User: The target is 5-formyltetrahydrofolate cyclo-ligase from Pseudomonadota, possibly just one domain of it: MLDKPQLRRTLKERRRAIDHATRLAWDDRIGARVLAWWHARPGTTLGVYWPLAGEPDLRPAYAELADAGVRLALPVVLARDTALGFAEWVPGEPTVADSLGVAVPAELRMVDRPDALLVPCLGFDARGYRLGYGGGFYDRTLALEPRPRTLGIAYSCQLAEFEIGEYDIPLDQIITEVE

The starting design is a 72-residue minibinder: SLALLEELLDEFEKNPTKENFEKLREAALKAAEEIPGKAGRSLEAAAKELDFEKDENIADTIENVIQWVKEQ

Predicted structure:
Amino acid sequence: MLDKPQLRRTLKERRRAIDHATRLAWDDRIGARVLAWWHARPGTTLGVYWPLAGEPDLRPAYAELADAGVRLALPVVLARDTALGFAEWVPGEPTVADSLGVAVPAELRMVDRPDALLVPCLGFDARGYRLGYGGGFYDRTLALEPRPRTLGIAYSCQLAEFEIGEYDIPLDQIITEVE
Amino acid sequence: SLALLEELLDEFEKNPTKENFEKLREAALKAAEEIPGKAGRSLEAAAKELDFEKDENIADTIENVIQWVKEQ
């Protein structure tokens, strides 16, 4: 089994290898699956993510959800090694990059942890465990009660095997451009 | 200057030494001076907060900020 830093580099390279036209088509498919997932069991507020380099860009789906009246929130890093906070975000509002390079709303309107989250995955396994970027922010967030309903977001090429930590929490479901 | 920053980012990813970190951070600060508005300020803030000894995700941070800047 590759060590996690080497695996993360490999998975980033796989994402980088996806050509732009294919990425646009795959992002559209994933967005449609997110919309179907939400509408099958709508909540009040959906925690989404701003796409980092190489992540599926679901912002068209976010705009569609917001147009339908769904309240969206972006994760906010409050401190190293802590659970994420969340700030309400309306598509089109200005963002700024925080000290970790994560886009957050320029004016923070903090909200309680959403009851449903989209969770970007650098890697995932067949059991629903996620490999993140190493900060542990989502794992710490998902350790808190009540636990949000989760939908993991990845490309199919990011399926991998890796060691699961004692406190890692599997996601409820992971979707890709395939399924 | 953004092009130089991206080149030095690639170099740091391949060979993450303190020397390459210092080149990367300086290039990010120089690029920030040339980029107007909040985009430049965000890049400057990220570059100033990086610590070679403590931060494990330096390359990811700079790459993510560059991507955000390009979208502004």
């Amino acid at each position: 089994m590759l060590d996690k830093p080497q695996l993360r580099r490999t998975l980033k390279e796989r994402r980088r290898a996806i050509d732009h036209a294919t990425r646009l088509a795959w992002d559209d498919r994933i967005g449609a699956r997110v919309l179907a997932w939400w509408h099958a069991r709508p909540g009040t507020t959906l925690g989404v993510y701003w796409p980092l380099a190489g992540e599926p860009d679901l912002r068209p789906a976010y705009a569609e959800l917001a147009d339908a009246g769904v309240r969206l929130a972006l994760p906010v890093v409050l401190a190293r090694d802590t659970a994420l906070g969340f700030a309400e975000w309306v598509p089109g509002e200005p963002t700024v990059a925080d000290s970790l390079g994560v886009a957050v709303p320029a004016e923070l309107r903090m909200v309680d942890r959403p009851d449903a989250l989209l969770v970007p995955c650098l890697g995932f396994d067949a059991r629903g465990y996620r490999l993140g970027y190493g900060g542990g922010f989502y794992d710490r967030t998902l350790a808190l009660e009540p636990r949000p309903r989760t939908l993991g977001i990845a490309y199919s090429c990011q399926l991998a095997e890796f060691e699961i930590g004692e406190y890692d929490i599997p996601l409820d479901q992971i979707i890709t451009e395939v399924e | 200057s953004l092009a130089l920053l991206e080149e030095l980012l690639d170099e740091f990813e391949k060979n993450p030494t303190k020397e390459n970190f210092e080149k990367l951070r300086e290039a990010a600060l120089k690029a920030a001076e040339e980029i107007p508005g909040k985009a430049g300020r965000s890049l400057e803030a990220a570059a100033k907060e990086l610590d070679f000894e403590k931060d494990e995700n330096i390359a990811d941070t700079i790459e993510n900020v560059i991507q955000w800047v390009k979208e502004q």

Where do they meet?

Expert: Mostly along the binder's fourth helix. It lies against target Leu52, Ala53 and the stretch from Thr95 to Gly101, while acidic binder residues pair with target Lys12, Arg16, Arg59 and Arg80. All structures and effects on binding described here are computed predictions, not laboratory measurements. Each variant is compared with the parent sequence, meaning the best design so far.

User: Is binding to the target enhanced by the p.Glu71Leu variant?

Expert: No, it is predicted to be diminished. Binder Glu71, near the end of helix 4, forms a salt bridge with target Arg59, which leucine cannot do. The variant has no reliably modelled placement, so blaming the lost bridge is an inference. Glu71 stays.

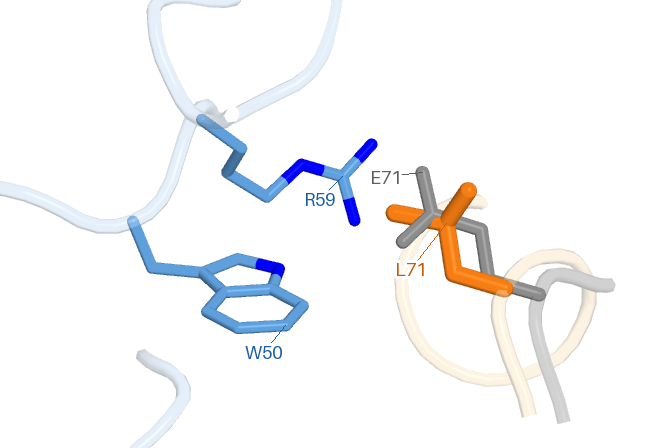
The p.Glu71Leu substitution, with the old side chain gray, the new one orange, and target Trp50 and Arg59 blue. Each close-up shows one of several predicted models, with close polar atoms joined by dashes; the discussion ignores those that don't recur across predictions.

User: What's p.Trp68Tyr likely to do to binding?

Expert: Likely nothing. Binder Trp68, on helix 4, hydrogen-bonds to target Thr95 and rests against Thr95, Val96 and Ala97. Tyrosine still covers the latter two and bonds to the Thr95 backbone, so one aromatic ring seems to stand in for another. The parent sequence is unchanged.

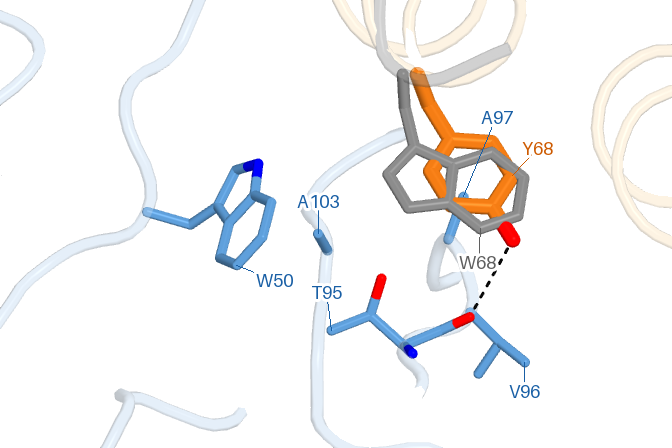
The p.Trp68Tyr substitution beside target Thr95, Val96 and Ala97.

User: Does p.Glu71Asp with p.Gln72Asp do anything to binding at all?

Expert: Yes, it weakens predicted binding, and neither is kept. Binder Glu71 pairs with target Arg59, and the terminal Gln72 grazes target Thr95. Aspartate may be too short for that pairing, but the variant's placement is uncertain and neither substitution is isolated.

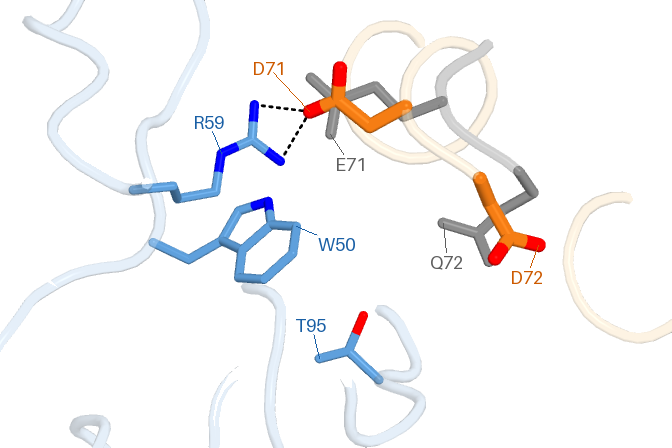
The p.Glu71Asp and p.Gln72Asp substitutions with target Trp50, Arg59 and Thr95.

User: Is binding enhanced by p.Ser42Ala?

Expert: No, it is essentially unaltered in the prediction. At this position on binder helix 3, serine and alanine both only brush target Ala97, suggesting that the hydroxyl contributes little. The substitution is not adopted.

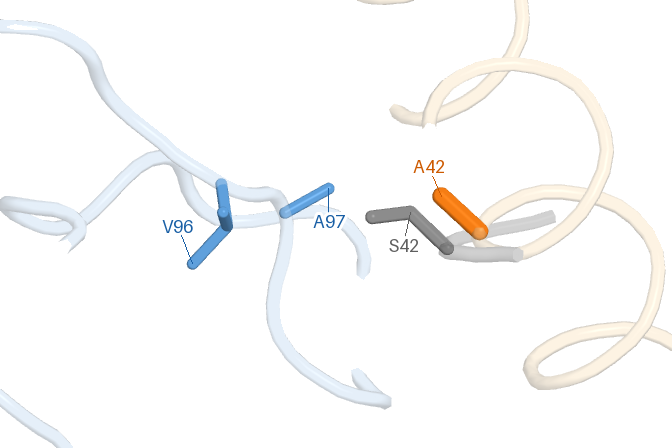
The p.Ser42Ala substitution near target Val96 and Ala97.

User: What's p.Glu13Asp likely to do?

Expert: Likely nothing. Binder Glu13, on helix 1, makes a salt bridge with target Arg16, and aspartate preserves it, so this pairing appears to tolerate a shorter acid. The parent sequence keeps Glu13.

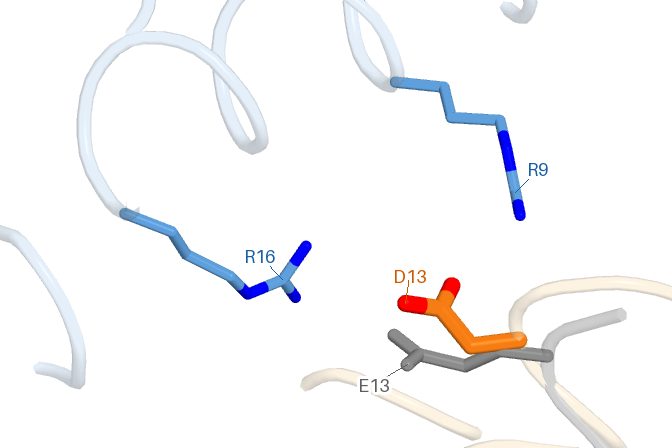
The p.Glu13Asp substitution with target Arg9 and Arg16.

User: Does p.Ala46Asn do anything to binding?

Expert: Yes, it is predicted to strengthen it. Binder Ala46, on helix 3, hardly reaches target Ser99, whereas asparagine's amide hydrogen-bonds to the backbone of target Gly101, plausibly explaining the gain. Binder Asn64 also gains a bond to the target Leu100 backbone, although that appears with the neutral p.Trp68Tyr too. Asn46 joins the parent sequence.

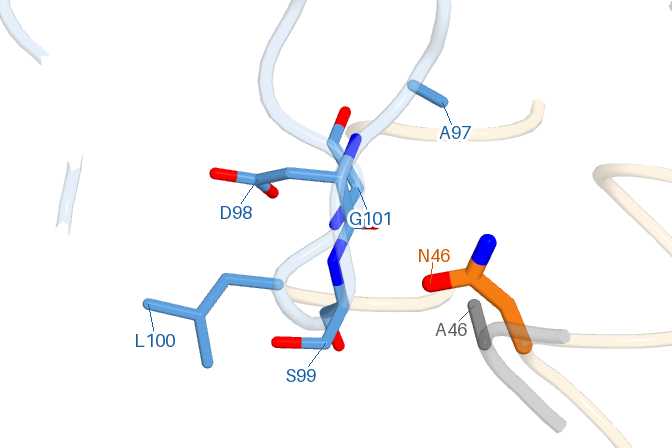
The p.Ala46Asn substitution beside target Ala97 through Gly101.

User: Is binding enhanced by the p.Glu63Tyr variant?

Expert: No, modelled binding is diminished. Binder Glu63, on helix 4, forms a salt bridge with target Arg16 and sits against Ala53. Tyrosine only skims both. Binder Asn46 gains a bond to the target Asp98 backbone, apparently too little to replace the charge pair. Glu63 stays.

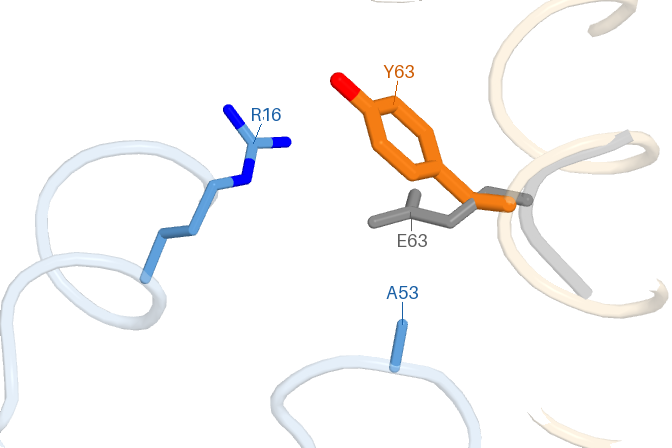
The p.Glu63Tyr substitution with target Arg16 and Ala53.

User: What are p.Asn57Asp, p.Thr61Ile, p.Ile62Phe and p.Trp68Phe together likely to do to binding?

Expert: Likely enhance it, and all four carry forward. In a binder loop, Asp57 forms a salt bridge with target Arg80, where asparagine has no steady partner. On helix 4, Ile61 meets target Leu100 as threonine does, but is more hydrophobic, and position 62 has no lasting target contact either way. Phe68 gives up the hydrogen bond to target Thr95 but still covers Thr95, Val96, Ala97 and Ala103. Binder Lys38 and Asn46 also gain contacts. No single substitution can take the credit.

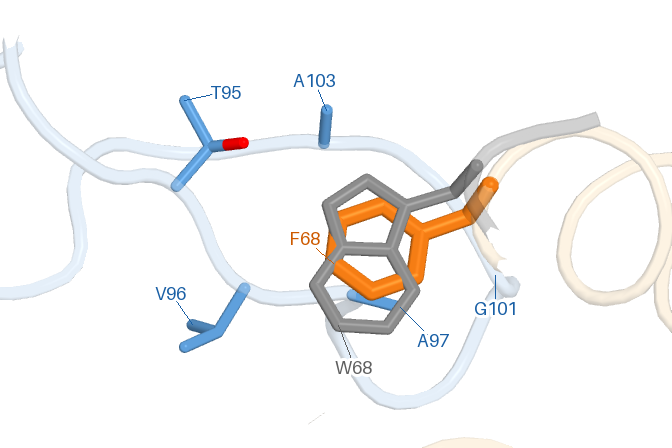
The p.Trp68Phe substitution against target Thr95, Val96, Ala97 and Ala103.

User: Does p.Ser42Arg do anything to binding at all?

Expert: Yes, it greatly strengthens predicted binding. Binder Ser42 touches only target Ala97, while arginine extends along Ala97, Asp98 and Ser99 and hydrogen-bonds to the Asp98 backbone. Binder Asn46 shifts its backbone bonding from target Asp98 and Gly101 to Ser99, and binder Lys38 leaves target Val96. Arginine's long reach probably accounts for the gain, and it enters the parent sequence.

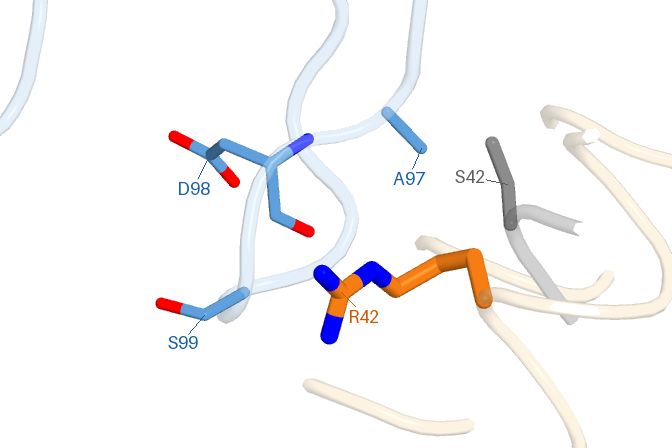
The p.Ser42Arg substitution alongside target Ala97, Asp98 and Ser99.

User: Is binding enhanced by combining p.Arg42Ser, p.Asn46Ala, p.Asp57Asn and p.Val65Gln?

Expert: No, it is predicted to be sharply diminished. The three reversions remove the binder's close fit along target Ala97 to Ser99, its backbone bond to Ser99 and its bridge to Arg80. On binder helix 4, Gln65 sits closer to target Gly101 than valine does and bonds to the Asp98 backbone, seemingly without making up the losses. None is kept.

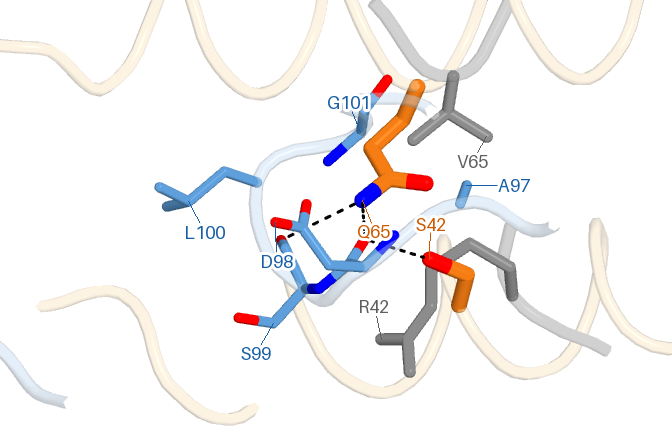
The p.Arg42Ser and p.Val65Gln substitutions with target Ala97 through Gly101.

User: What's p.Val65Met with p.Gln67Trp likely to do to binding?

Expert: Likely enhance it. Binder Val65 only grazes target Gly101, while methionine settles against Gly101 and Ala97. Binder Gln67 meets target Ala53; tryptophan adds Leu52 and a hydrogen bond to the Pro51 backbone. Elsewhere, binder Glu63 trades target Ala53 for a bridge to Lys12, and binder Asn46 loses its bond to target Ser99. The larger nonpolar side chains probably fill the interface better, and both join the parent sequence.

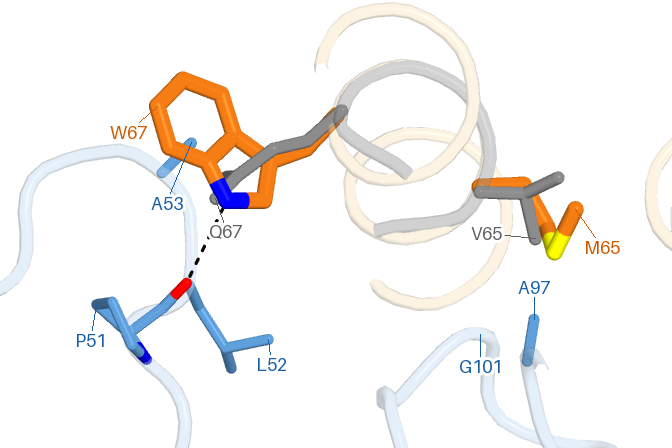
The p.Gln67Trp and p.Val65Met substitutions with target Pro51, Leu52, Ala53, Ala97 and Gly101.

User: Does p.Arg42Asn do anything to binding?

Expert: Yes, it is expected to weaken it greatly. In the current parent sequence, Arg42 lies along target Asp98 and Ser99. Asparagine reaches only Ala97, which supports the idea that length matters here. Arg42 stays.

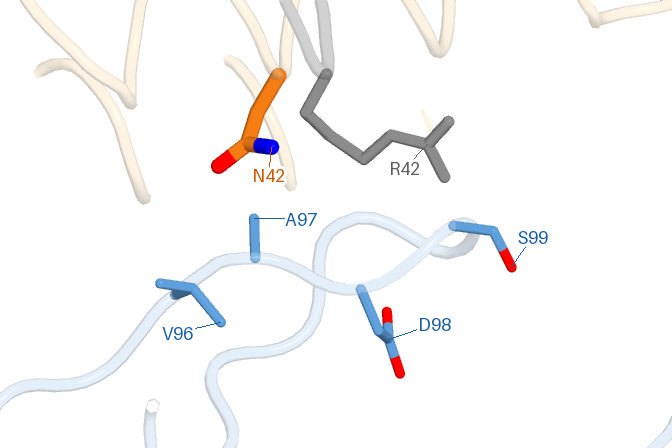
The p.Arg42Asn substitution beside target Val96 through Ser99.

User: Is binding enhanced when p.Arg42Asn comes with p.Asp55Thr, p.Ile61Lys and p.Glu63Asp?

Expert: No, computed binding is greatly diminished. Binder Asn42 bonds to the target Ala97 backbone but leaves Asp98 and Ser99, and binder Asp63 lacks glutamate's bridges to target Lys12 and Arg16. Binder Lys61 still meets target Leu100, while Thr55, in a binder loop, loses a faint touch on target Arg80. Binder Asp57 and Met65 lose contacts too. The damage may have several sources, and the variant is dropped.

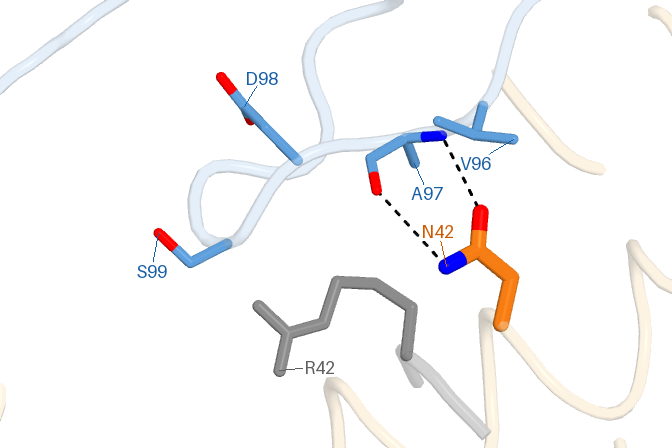
This variant's p.Arg42Asn substitution with target Val96 through Ser99.

User: What's p.Asp57Phe likely to do to binding?

Expert: Likely nothing. The binder loop gives up its salt bridge to target Arg80, and the ring lies against target Gly134 and Gly135 instead. Glycines leave backbone accessible to a flat ring, so one contact may offset the other. Asp57 is retained.

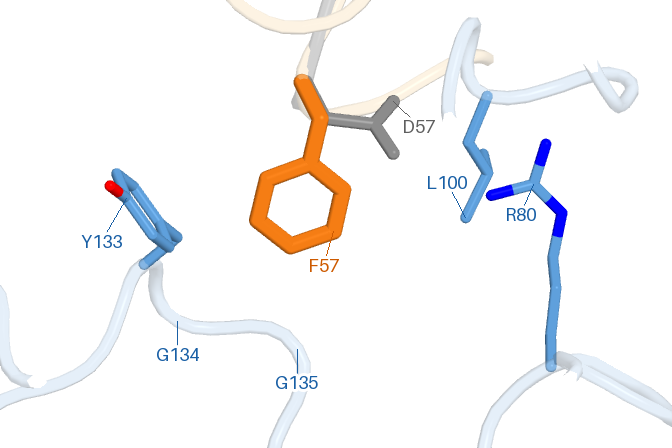
The p.Asp57Phe substitution with target Arg80, Gly134 and Gly135.

User: Does p.Arg42Val with p.Asn64His do anything to binding at all?

Expert: Yes, it severely weakens modelled binding, and neither is adopted. Binder Val42 keeps target Ser99 but loses Asp98. Binder His64 preserves asparagine's contacts with target Leu52, Gly101 and the Leu100 backbone, and adds Val102. Binder Glu13 and Asn46 gain polar contacts as well. Losing arginine is the likelier cause, though a cost from histidine cannot be excluded.

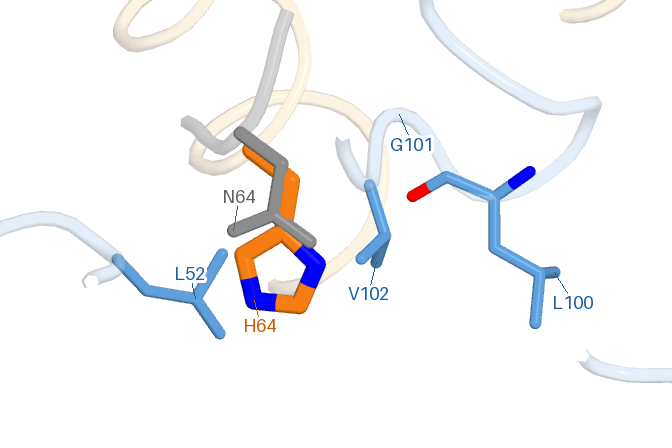
The p.Asn64His substitution among target Leu52, Leu100, Gly101 and Val102.

User: Is binding enhanced by the p.Trp67Asp variant?

Expert: No, it is predicted to be diminished. Aspartate keeps contact with target Ala53 but loses tryptophan's hold on Leu52 and the Pro51 backbone. Binder Glu71 also loses a hydrogen bond to target Trp50. A small charged group seems poorly suited to this nonpolar patch, and Trp67 stays.

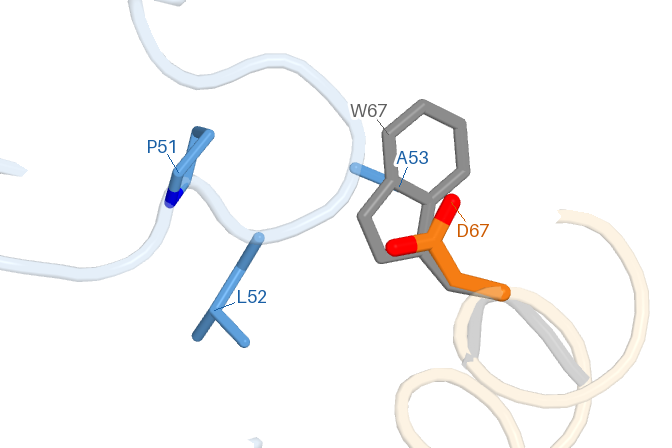
The p.Trp67Asp substitution beside target Pro51, Leu52 and Ala53.

User: What's p.Phe68Ser likely to do to binding?

Expert: Likely diminish it greatly. Binder Phe68 covers target Thr95, Val96, Ala97 and Ala103, whereas serine scarcely reaches Ala97. Binder Met65 slips off target Ala97, and binder Arg42 off target Ser99. New bonds from binder Arg42 and Asn46 to the target backbone apparently cannot replace the ring's buried surface. Phe68 stays.

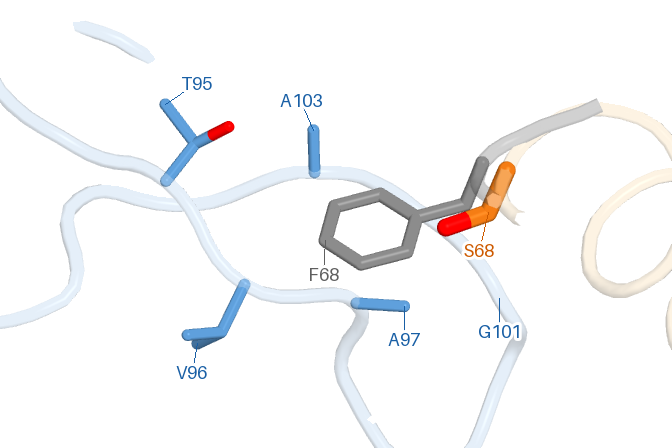
The p.Phe68Ser substitution with target Thr95, Val96, Ala97 and Ala103.

User: Does p.Arg42Asp with p.Asp57Gln do anything to binding?

Expert: Yes, it weakens predicted binding, so neither is kept. Binder Asp42 contacts target Ala97 and bonds to its backbone instead of lying along Asp98 and Ser99, which binder Asn46 now engages. Binder Gln57 swaps the bridge to target Arg80 for a bond to the Tyr133 backbone. The contacts do not clearly explain why this costs less than p.Arg42Asn alone.

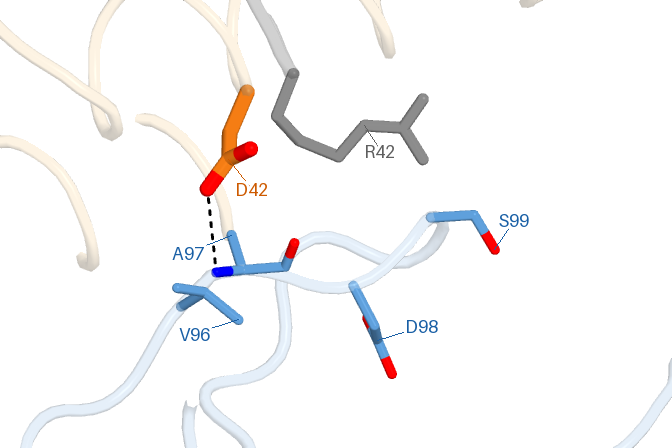
The p.Arg42Asp substitution near target Val96 through Ser99.

User: Which design comes out best overall?

Expert: The one carrying p.Ser42Arg, p.Ala46Asn, p.Asn57Asp, p.Thr61Ile, p.Ile62Phe, p.Val65Met, p.Gln67Trp and p.Trp68Phe. Its interface is confidently modelled, and it is predicted to bind far better than the start.

Its sequence is: SLALLEELLDEFEKNPTKENFEKLREAALKAAEEIPGKAGRRLEANAKELDFEKDEDIADIFENMIWFVKEQ

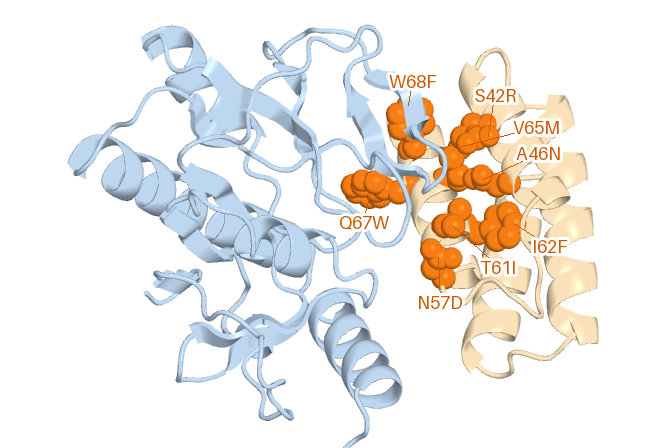
The whole final complex, with the target pale blue, the binder pale orange and side chains that differ from the start as orange spheres.

User: What does this target want from a binder?

Expert: The predictions favor a largely nonpolar face on binder helix 4: an aromatic ring at 68 over target Thr95 to Ala97 and Ala103, and tryptophan at 67 against target Pro51 to Ala53. Binder Met65 and Ile61 extend that face, though neither is assessed alone, and binder Asn64 bonds to the target Leu100 backbone. From helix 3, they strongly favor arginine at 42, reaching along target Asp98 and Ser99.

Around this core they favor acids, especially binder Glu63 for target Lys12 and Arg16, and binder Glu71 for target Arg59. Binder Asp60 also pairs with target Lys12, while binder position 13 accepts either acid and 57 accepts aspartate or phenylalanine. They disfavor shortening Arg42, putting small polar residues at 67 or 68, and removing the charge at 63 or 71, even when new hydrogen bonds appear elsewhere.